Client: The target is a bacterial DUF2326 domain-containing protein: MLLAISIKSINFRDSSTKNFQKNLVNRRGDMLMEAVTLHRRFPYAVLGAFFFFDKDAELDGTSKRKSTFINAHARLRLFTGRADPAGRDEQFERFYILLLDAEAAMPVRAFEVGNPGTQIDLAVIFDDLLNLTAERNPDFYEFDSGELRNVR

The starting minibinder is: LRREFRPDQPLTEILIDIIDDVVEILQNPDRIEEARERFRALRRLPVDVEFVGGPLDVHVFLHR

What does the site look like?

Consultant: The binder's second strand pairs with a target strand running from Leu2 to Ser9. Its first helix covers a hydrophobic patch that includes target Phe52, Leu100, Leu122, Phe126 and Leu130, with charged target residues such as Glu34 and Asp127 around the site. All structures and binding outcomes here are computed predictions, with no measurements behind them.

Client: Taking that binder as the baseline, what comes of proline 10 to glutamine with glutamine 27 to phenylalanine?

Consultant: Predicted binding is about the same, so the baseline stays. Binder Gln10 adds a hydrogen bond to the backbone of target Ser145, and Phe27 extends beyond target Ala102 to Leu100 and Asp101. Together, these extra contacts bring no clear benefit.

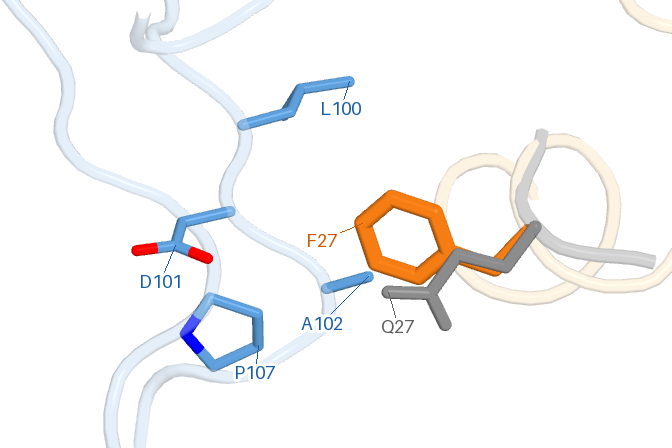
Glutamine 27 to phenylalanine near target Leu100, Asp101 and Ala102, with the old side chain gray, the new one orange and target residues blue. Dashes in these pictures mark polar contacts in a single prediction; the text counts only contacts that most of the models share.

Client: What about leucine 11 to alanine with arginine 64 to isoleucine?

Consultant: The modelled interface deteriorates. Binder Ala11 still touches target Leu130 but loses Leu148 and a hydrogen bond to Glu147, while Ile64 keeps arginine's partners. Lost burial at position 11 is the likelier cause, though the edits are not separated.

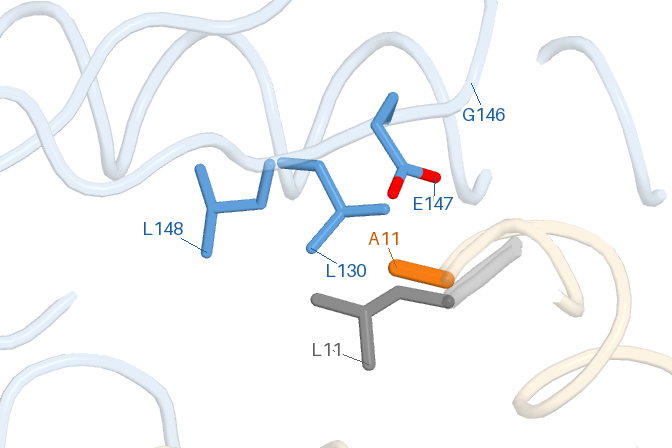
Leucine 11 to alanine, with target Leu130, Gly146, Glu147 and Leu148.

Client: And leucine 15 to phenylalanine with valine 60 to isoleucine?

Consultant: Predicted binding is stronger, and this variant becomes the baseline. Binder Phe15 retains target Phe126 and Leu130 and also reaches Leu3. Binder Ile60 adds side-chain contact to the existing backbone pairing with target Ile5. Both seem to fill spare hydrophobic space.

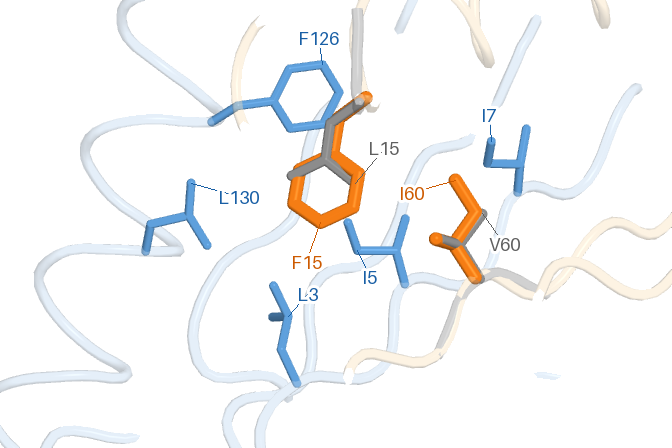
Leucine 15 to phenylalanine and valine 60 to isoleucine, among target Leu3, Ile5, Phe126 and Leu130.

Client: How does arginine 64 to tyrosine fare?

Consultant: It gives weaker predicted binding. Arginine rests against target Tyr141; tyrosine also meets target Leu2 and Leu148, but binder Leu62 loses its side-chain contact with that Leu2. The ring may compete with a useful neighbour.

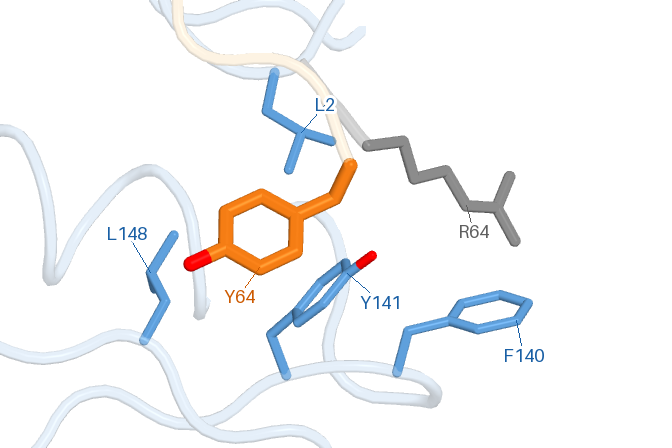
Arginine 64 to tyrosine, beside target Leu2, Tyr141 and Leu148.

Client: What happens with phenylalanine 15 to serine and leucine 62 to tryptophan?

Consultant: The modelled interface deteriorates sharply, and the binder can no longer be placed reliably. Both original side chains touch target Leu3. Serine plausibly leaves a hydrophobic gap and tryptophan may crowd the strand, but neither can be blamed alone.

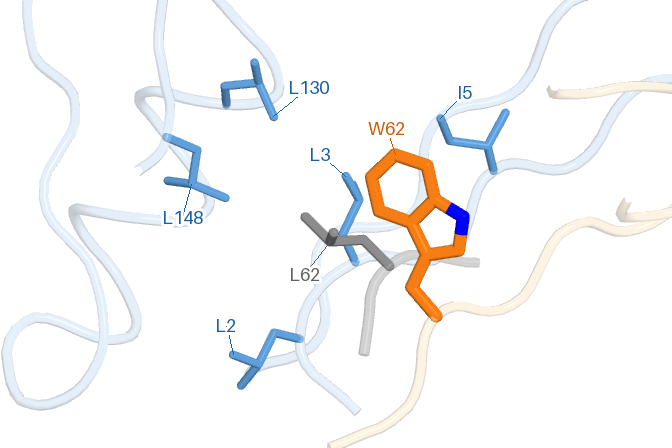
Leucine 62 to tryptophan, with target Leu2, Leu3 and Leu148.

Client: And isoleucine 16 to phenylalanine with arginine 64 to isoleucine?

Consultant: Predicted binding is far weaker. Binder Phe16 keeps target Leu122, Ala123 and Phe126, and Ile64 touches target Leu2 and Tyr141. However, binder Pro10 and Leu11 lose their links to target Gly146. The bulky ring may lift the start of the helix, although losing arginine could also matter.

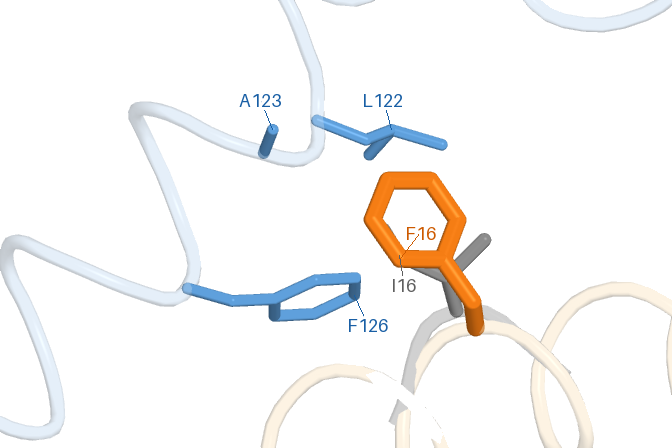
Isoleucine 16 to phenylalanine, facing target Leu122, Ala123 and Phe126.

Client: What about isoleucine 16 to leucine with phenylalanine 61 to valine?

Consultant: The modelled interface improves, and both edits join the baseline. Binder Leu16 has the same partners as isoleucine, while Val61 keeps target Met1 and gives up Ala4. Nearby, binder Thr12 settles against target Gly146. Leucine's shape may fit better, but the contacts do not clearly explain the gain or assign it to either edit.

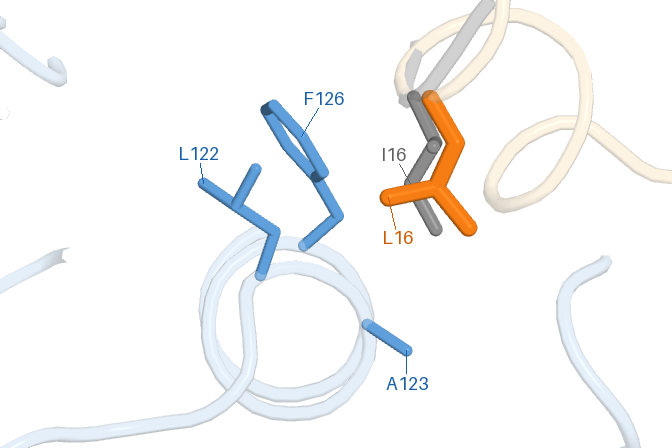
Isoleucine 16 to leucine, against target Leu122, Ala123 and Phe126.

Client: What does phenylalanine 15 to leucine do on its own?

Consultant: Predicted binding weakens. Leucine holds target Phe126 and Leu130 but falls short of Leu3 and Ile5. This reversal suggests that the ring matters because it spans the target's helix and strand.

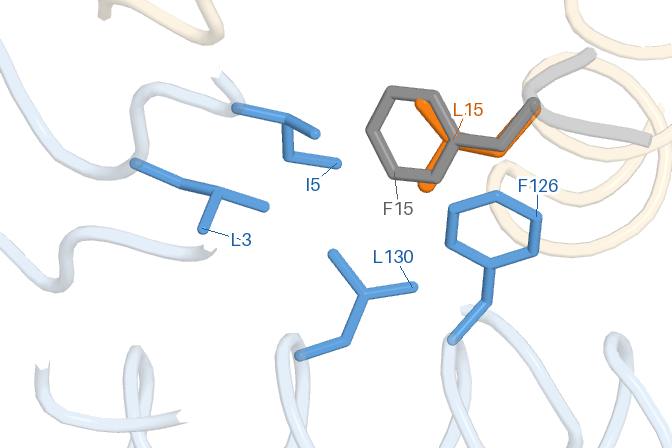
Phenylalanine 15 to leucine, among target Leu3, Ile5, Phe126 and Leu130.

Client: And leucine 62 to phenylalanine?

Consultant: Here the modelled interface deteriorates. The ring keeps target Leu2 and Leu3 and adds Tyr141 and Leu148, but binder Arg44 loses its salt bridge to target Glu147. Accommodating the larger residue may cost more than its new contacts return.

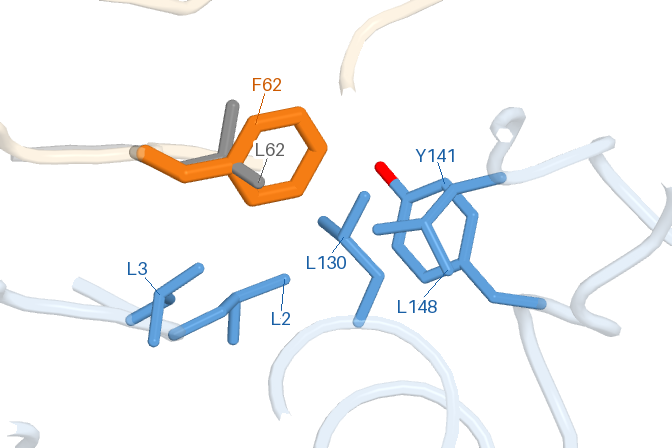
Leucine 62 to phenylalanine, near target Leu2, Leu3, Tyr141 and Leu148.

Client: What comes of isoleucine 60 to tryptophan with arginine 64 to isoleucine?

Consultant: Much weaker binding is predicted, and the binder shifts position. Its Trp60 touches target Ile5 but loses the backbone pairing there, and residue 64 leaves target Leu2, Phe140 and Tyr141. Tryptophan is probably too large for this seam, though it is not tested alone.

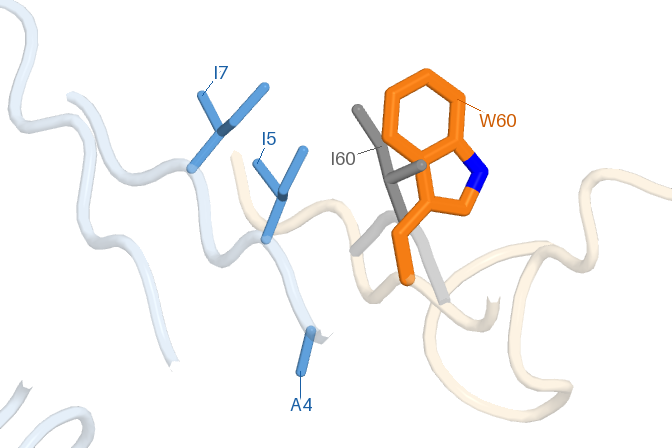
Isoleucine 60 to tryptophan, alongside target Ala4, Ile5 and Ile7.

Client: How about isoleucine 19 to leucine with isoleucine 60 to valine?

Consultant: The pair weakens predicted binding. Binder residue 19 expands from target Phe126 to Phe50, Phe52, Leu98 and Leu122 as well, while Val60 loses side-chain contact with target Ile5. The broader helix contacts apparently fail to compensate.

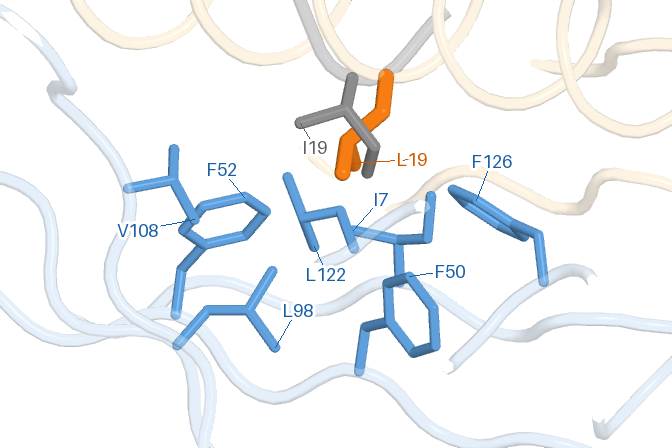
Isoleucine 19 to leucine, with target Phe50, Phe52, Leu98, Leu122 and Phe126.

Client: And phenylalanine 15 to tyrosine?

Consultant: The modelled interface deteriorates. Tyrosine keeps target Ile5, Phe126 and Leu130 but loses Leu3. Its hydroxyl is probably unwelcome here, since burying a polar group without a partner is costly.

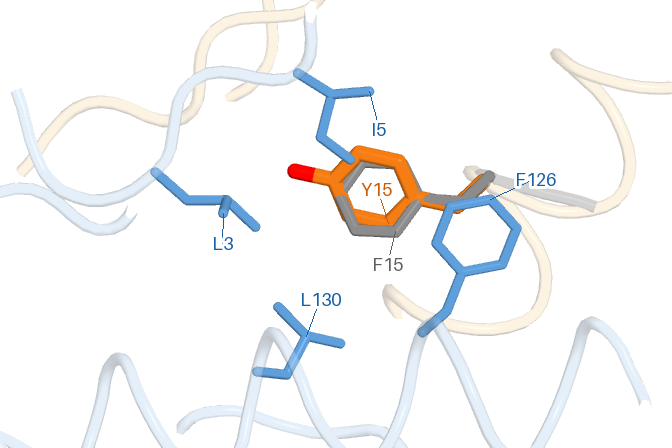
Phenylalanine 15 to tyrosine, among target Leu3, Ile5, Phe126 and Leu130.

Client: What if phenylalanine 15 to tyrosine comes with leucine 56 to glutamate?

Consultant: Predicted binding becomes far weaker. Binder Tyr15 again misses target Leu3, and Glu56 trades leucine's backbone hydrogen bonds with target Ser9 for a salt bridge to target Arg27. Because tyrosine alone does less harm, the additional loss likely comes from unpairing this end of the strand.

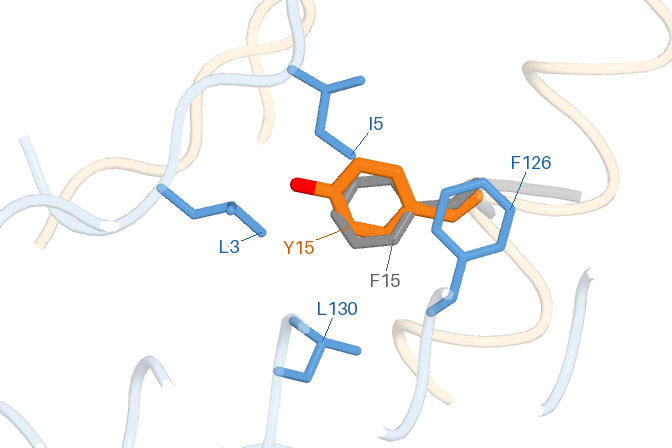
Phenylalanine 15 to tyrosine in this variant, with target Leu3, Ile5, Phe126 and Leu130.

Client: What about isoleucine 60 to valine alone?

Consultant: Weaker binding is predicted. The backbone still pairs with target Ile5, but the shorter side chain no longer reaches it. No other contact changes, so isoleucine's extra methyl group appears to be useful in itself.

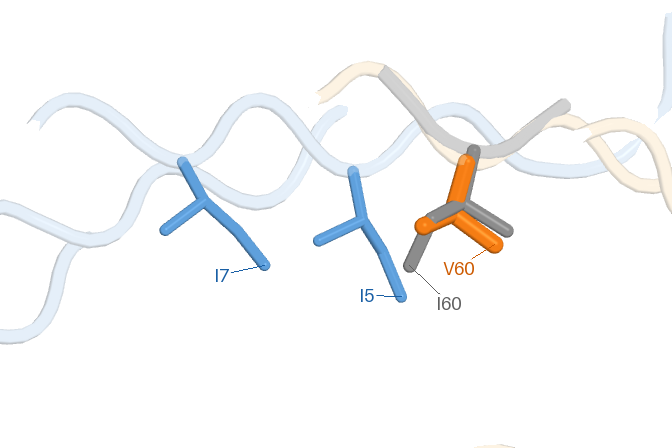
Isoleucine 60 to valine, beside target Ile5 and Ile7.

Client: And threonine 12 to arginine?

Consultant: The modelled interface holds about level, and the baseline keeps threonine. A hydrogen bond to target Asp127 becomes a salt bridge, while the backbone bond to target Gly146 persists. Either polar partner seems to serve.

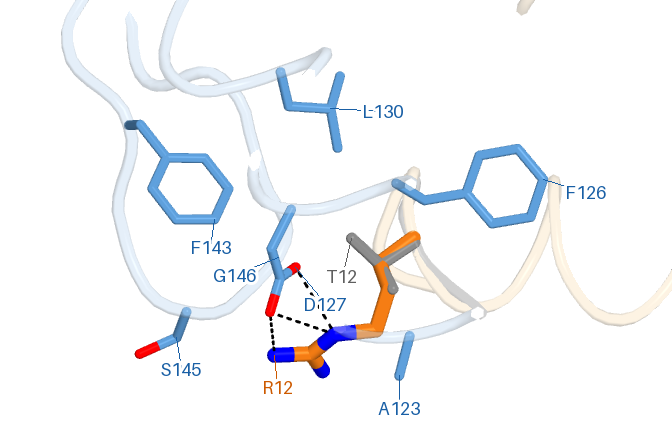
Threonine 12 to arginine, near target Ala123, Asp127 and Gly146.

Client: How does proline 55 to glutamate fare?

Consultant: The modelled interface improves, so Glu55 enters the baseline. Proline only grazes target Ser9 and Arg27. Glutamate lies along target Ser9, Ile10 and Asn11, hydrogen bonds to the Asn11 backbone and forms a salt bridge with Arg27. Unlike glutamate at binder position 56, it reaches that charge with the strand pairing intact, which may explain the difference.

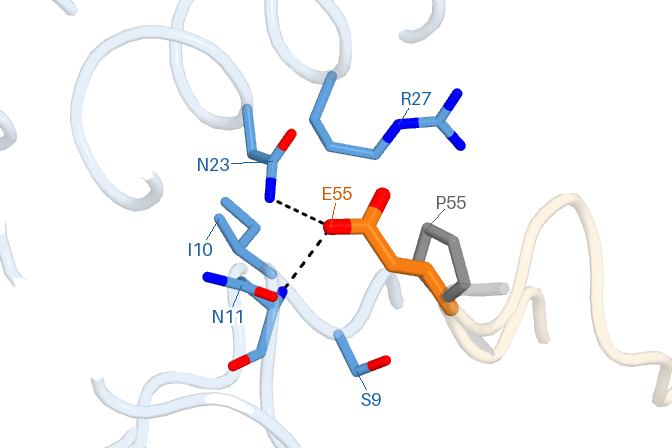
Proline 55 to glutamate, with target Ser9, Ile10, Asn11 and Arg27.

Client: What about phenylalanine 51 to tyrosine with valine 58 to arginine?

Consultant: Predicted binding is far weaker, with no dependable bound arrangement. In the baseline, binder Phe51 has no lasting target contact, whereas Val58 pairs with and rests against target Ile7. A long, charged residue there is the likelier culprit, though tyrosine could affect the binder's own fold.

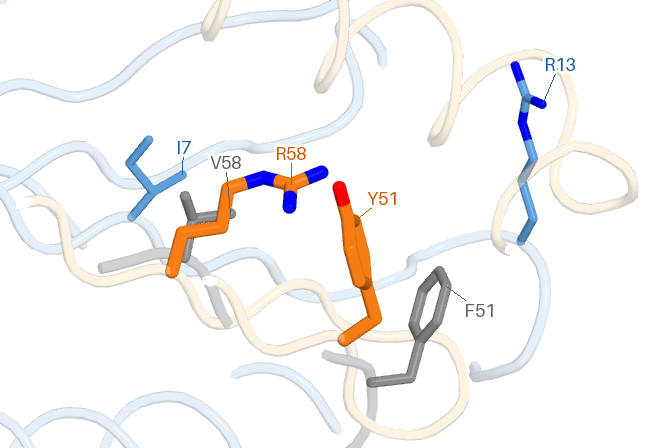
Valine 58 to arginine and phenylalanine 51 to tyrosine, with target Ile7 and Arg13.

Client: And arginine 2 to glycine?

Consultant: Predicted binding is essentially unchanged, and the edit is not kept. Neither residue makes sustained contact with the target, which fits the lack of effect.

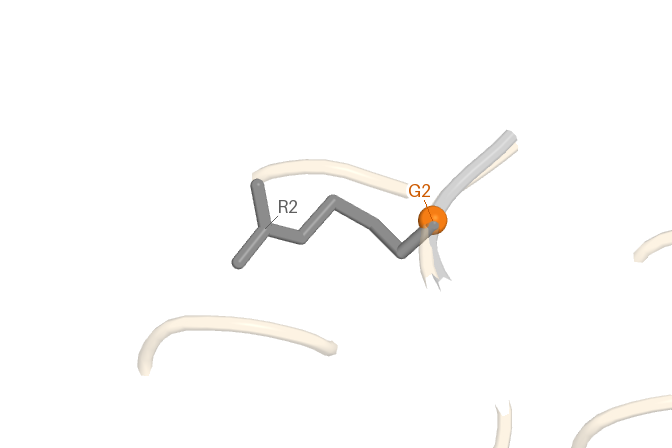
Arginine 2 to glycine, with no target residue close enough to draw.

Client: Which design comes out best overall?

Consultant: The baseline carrying Phe15, Leu16, Glu55, Ile60 and Val61. Its interface is modelled with confidence, and its predicted binding is far stronger than the starting design's. Its sequence is: LRREFRPDQPLTEIFLDIIDDVVEILQNPDRIEEARERFRALRRLPVDVEFVGGELDVHIVLHR

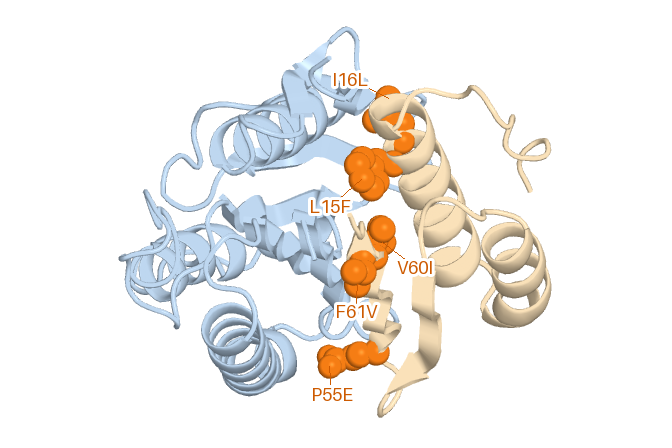
The whole final complex, with the target pale blue, the binder pale orange and side chains that differ from the start as orange spheres.

Client: So what does this target want from a binder?

Consultant: The predictions favor an unbroken strand pairing through binder positions 56, 58, 60 and 62, with moderately sized aliphatic side chains: valine at 58 against target Ile7, isoleucine at 60 against target Ile5, and leucine at 62 against target Leu2 and Leu3. On the binder's helix, they favor phenylalanine at 15 to span the hydrophobic patch. Leucines at 11 and 16 and valine at 61 are supported only by paired edits.

Around that core, they favor polar partners: glutamate at 55 for target Arg27, and threonine or arginine at 12 for target Asp127. Arginine also fares better than tyrosine at 64. They disfavor a smaller or more polar residue at 15, valine at 60 and phenylalanine at 62, and probably also rings at 16 or 60 and charges at 56 or 58. Extra contacts seem to help most when the existing backbone hydrogen bonds survive.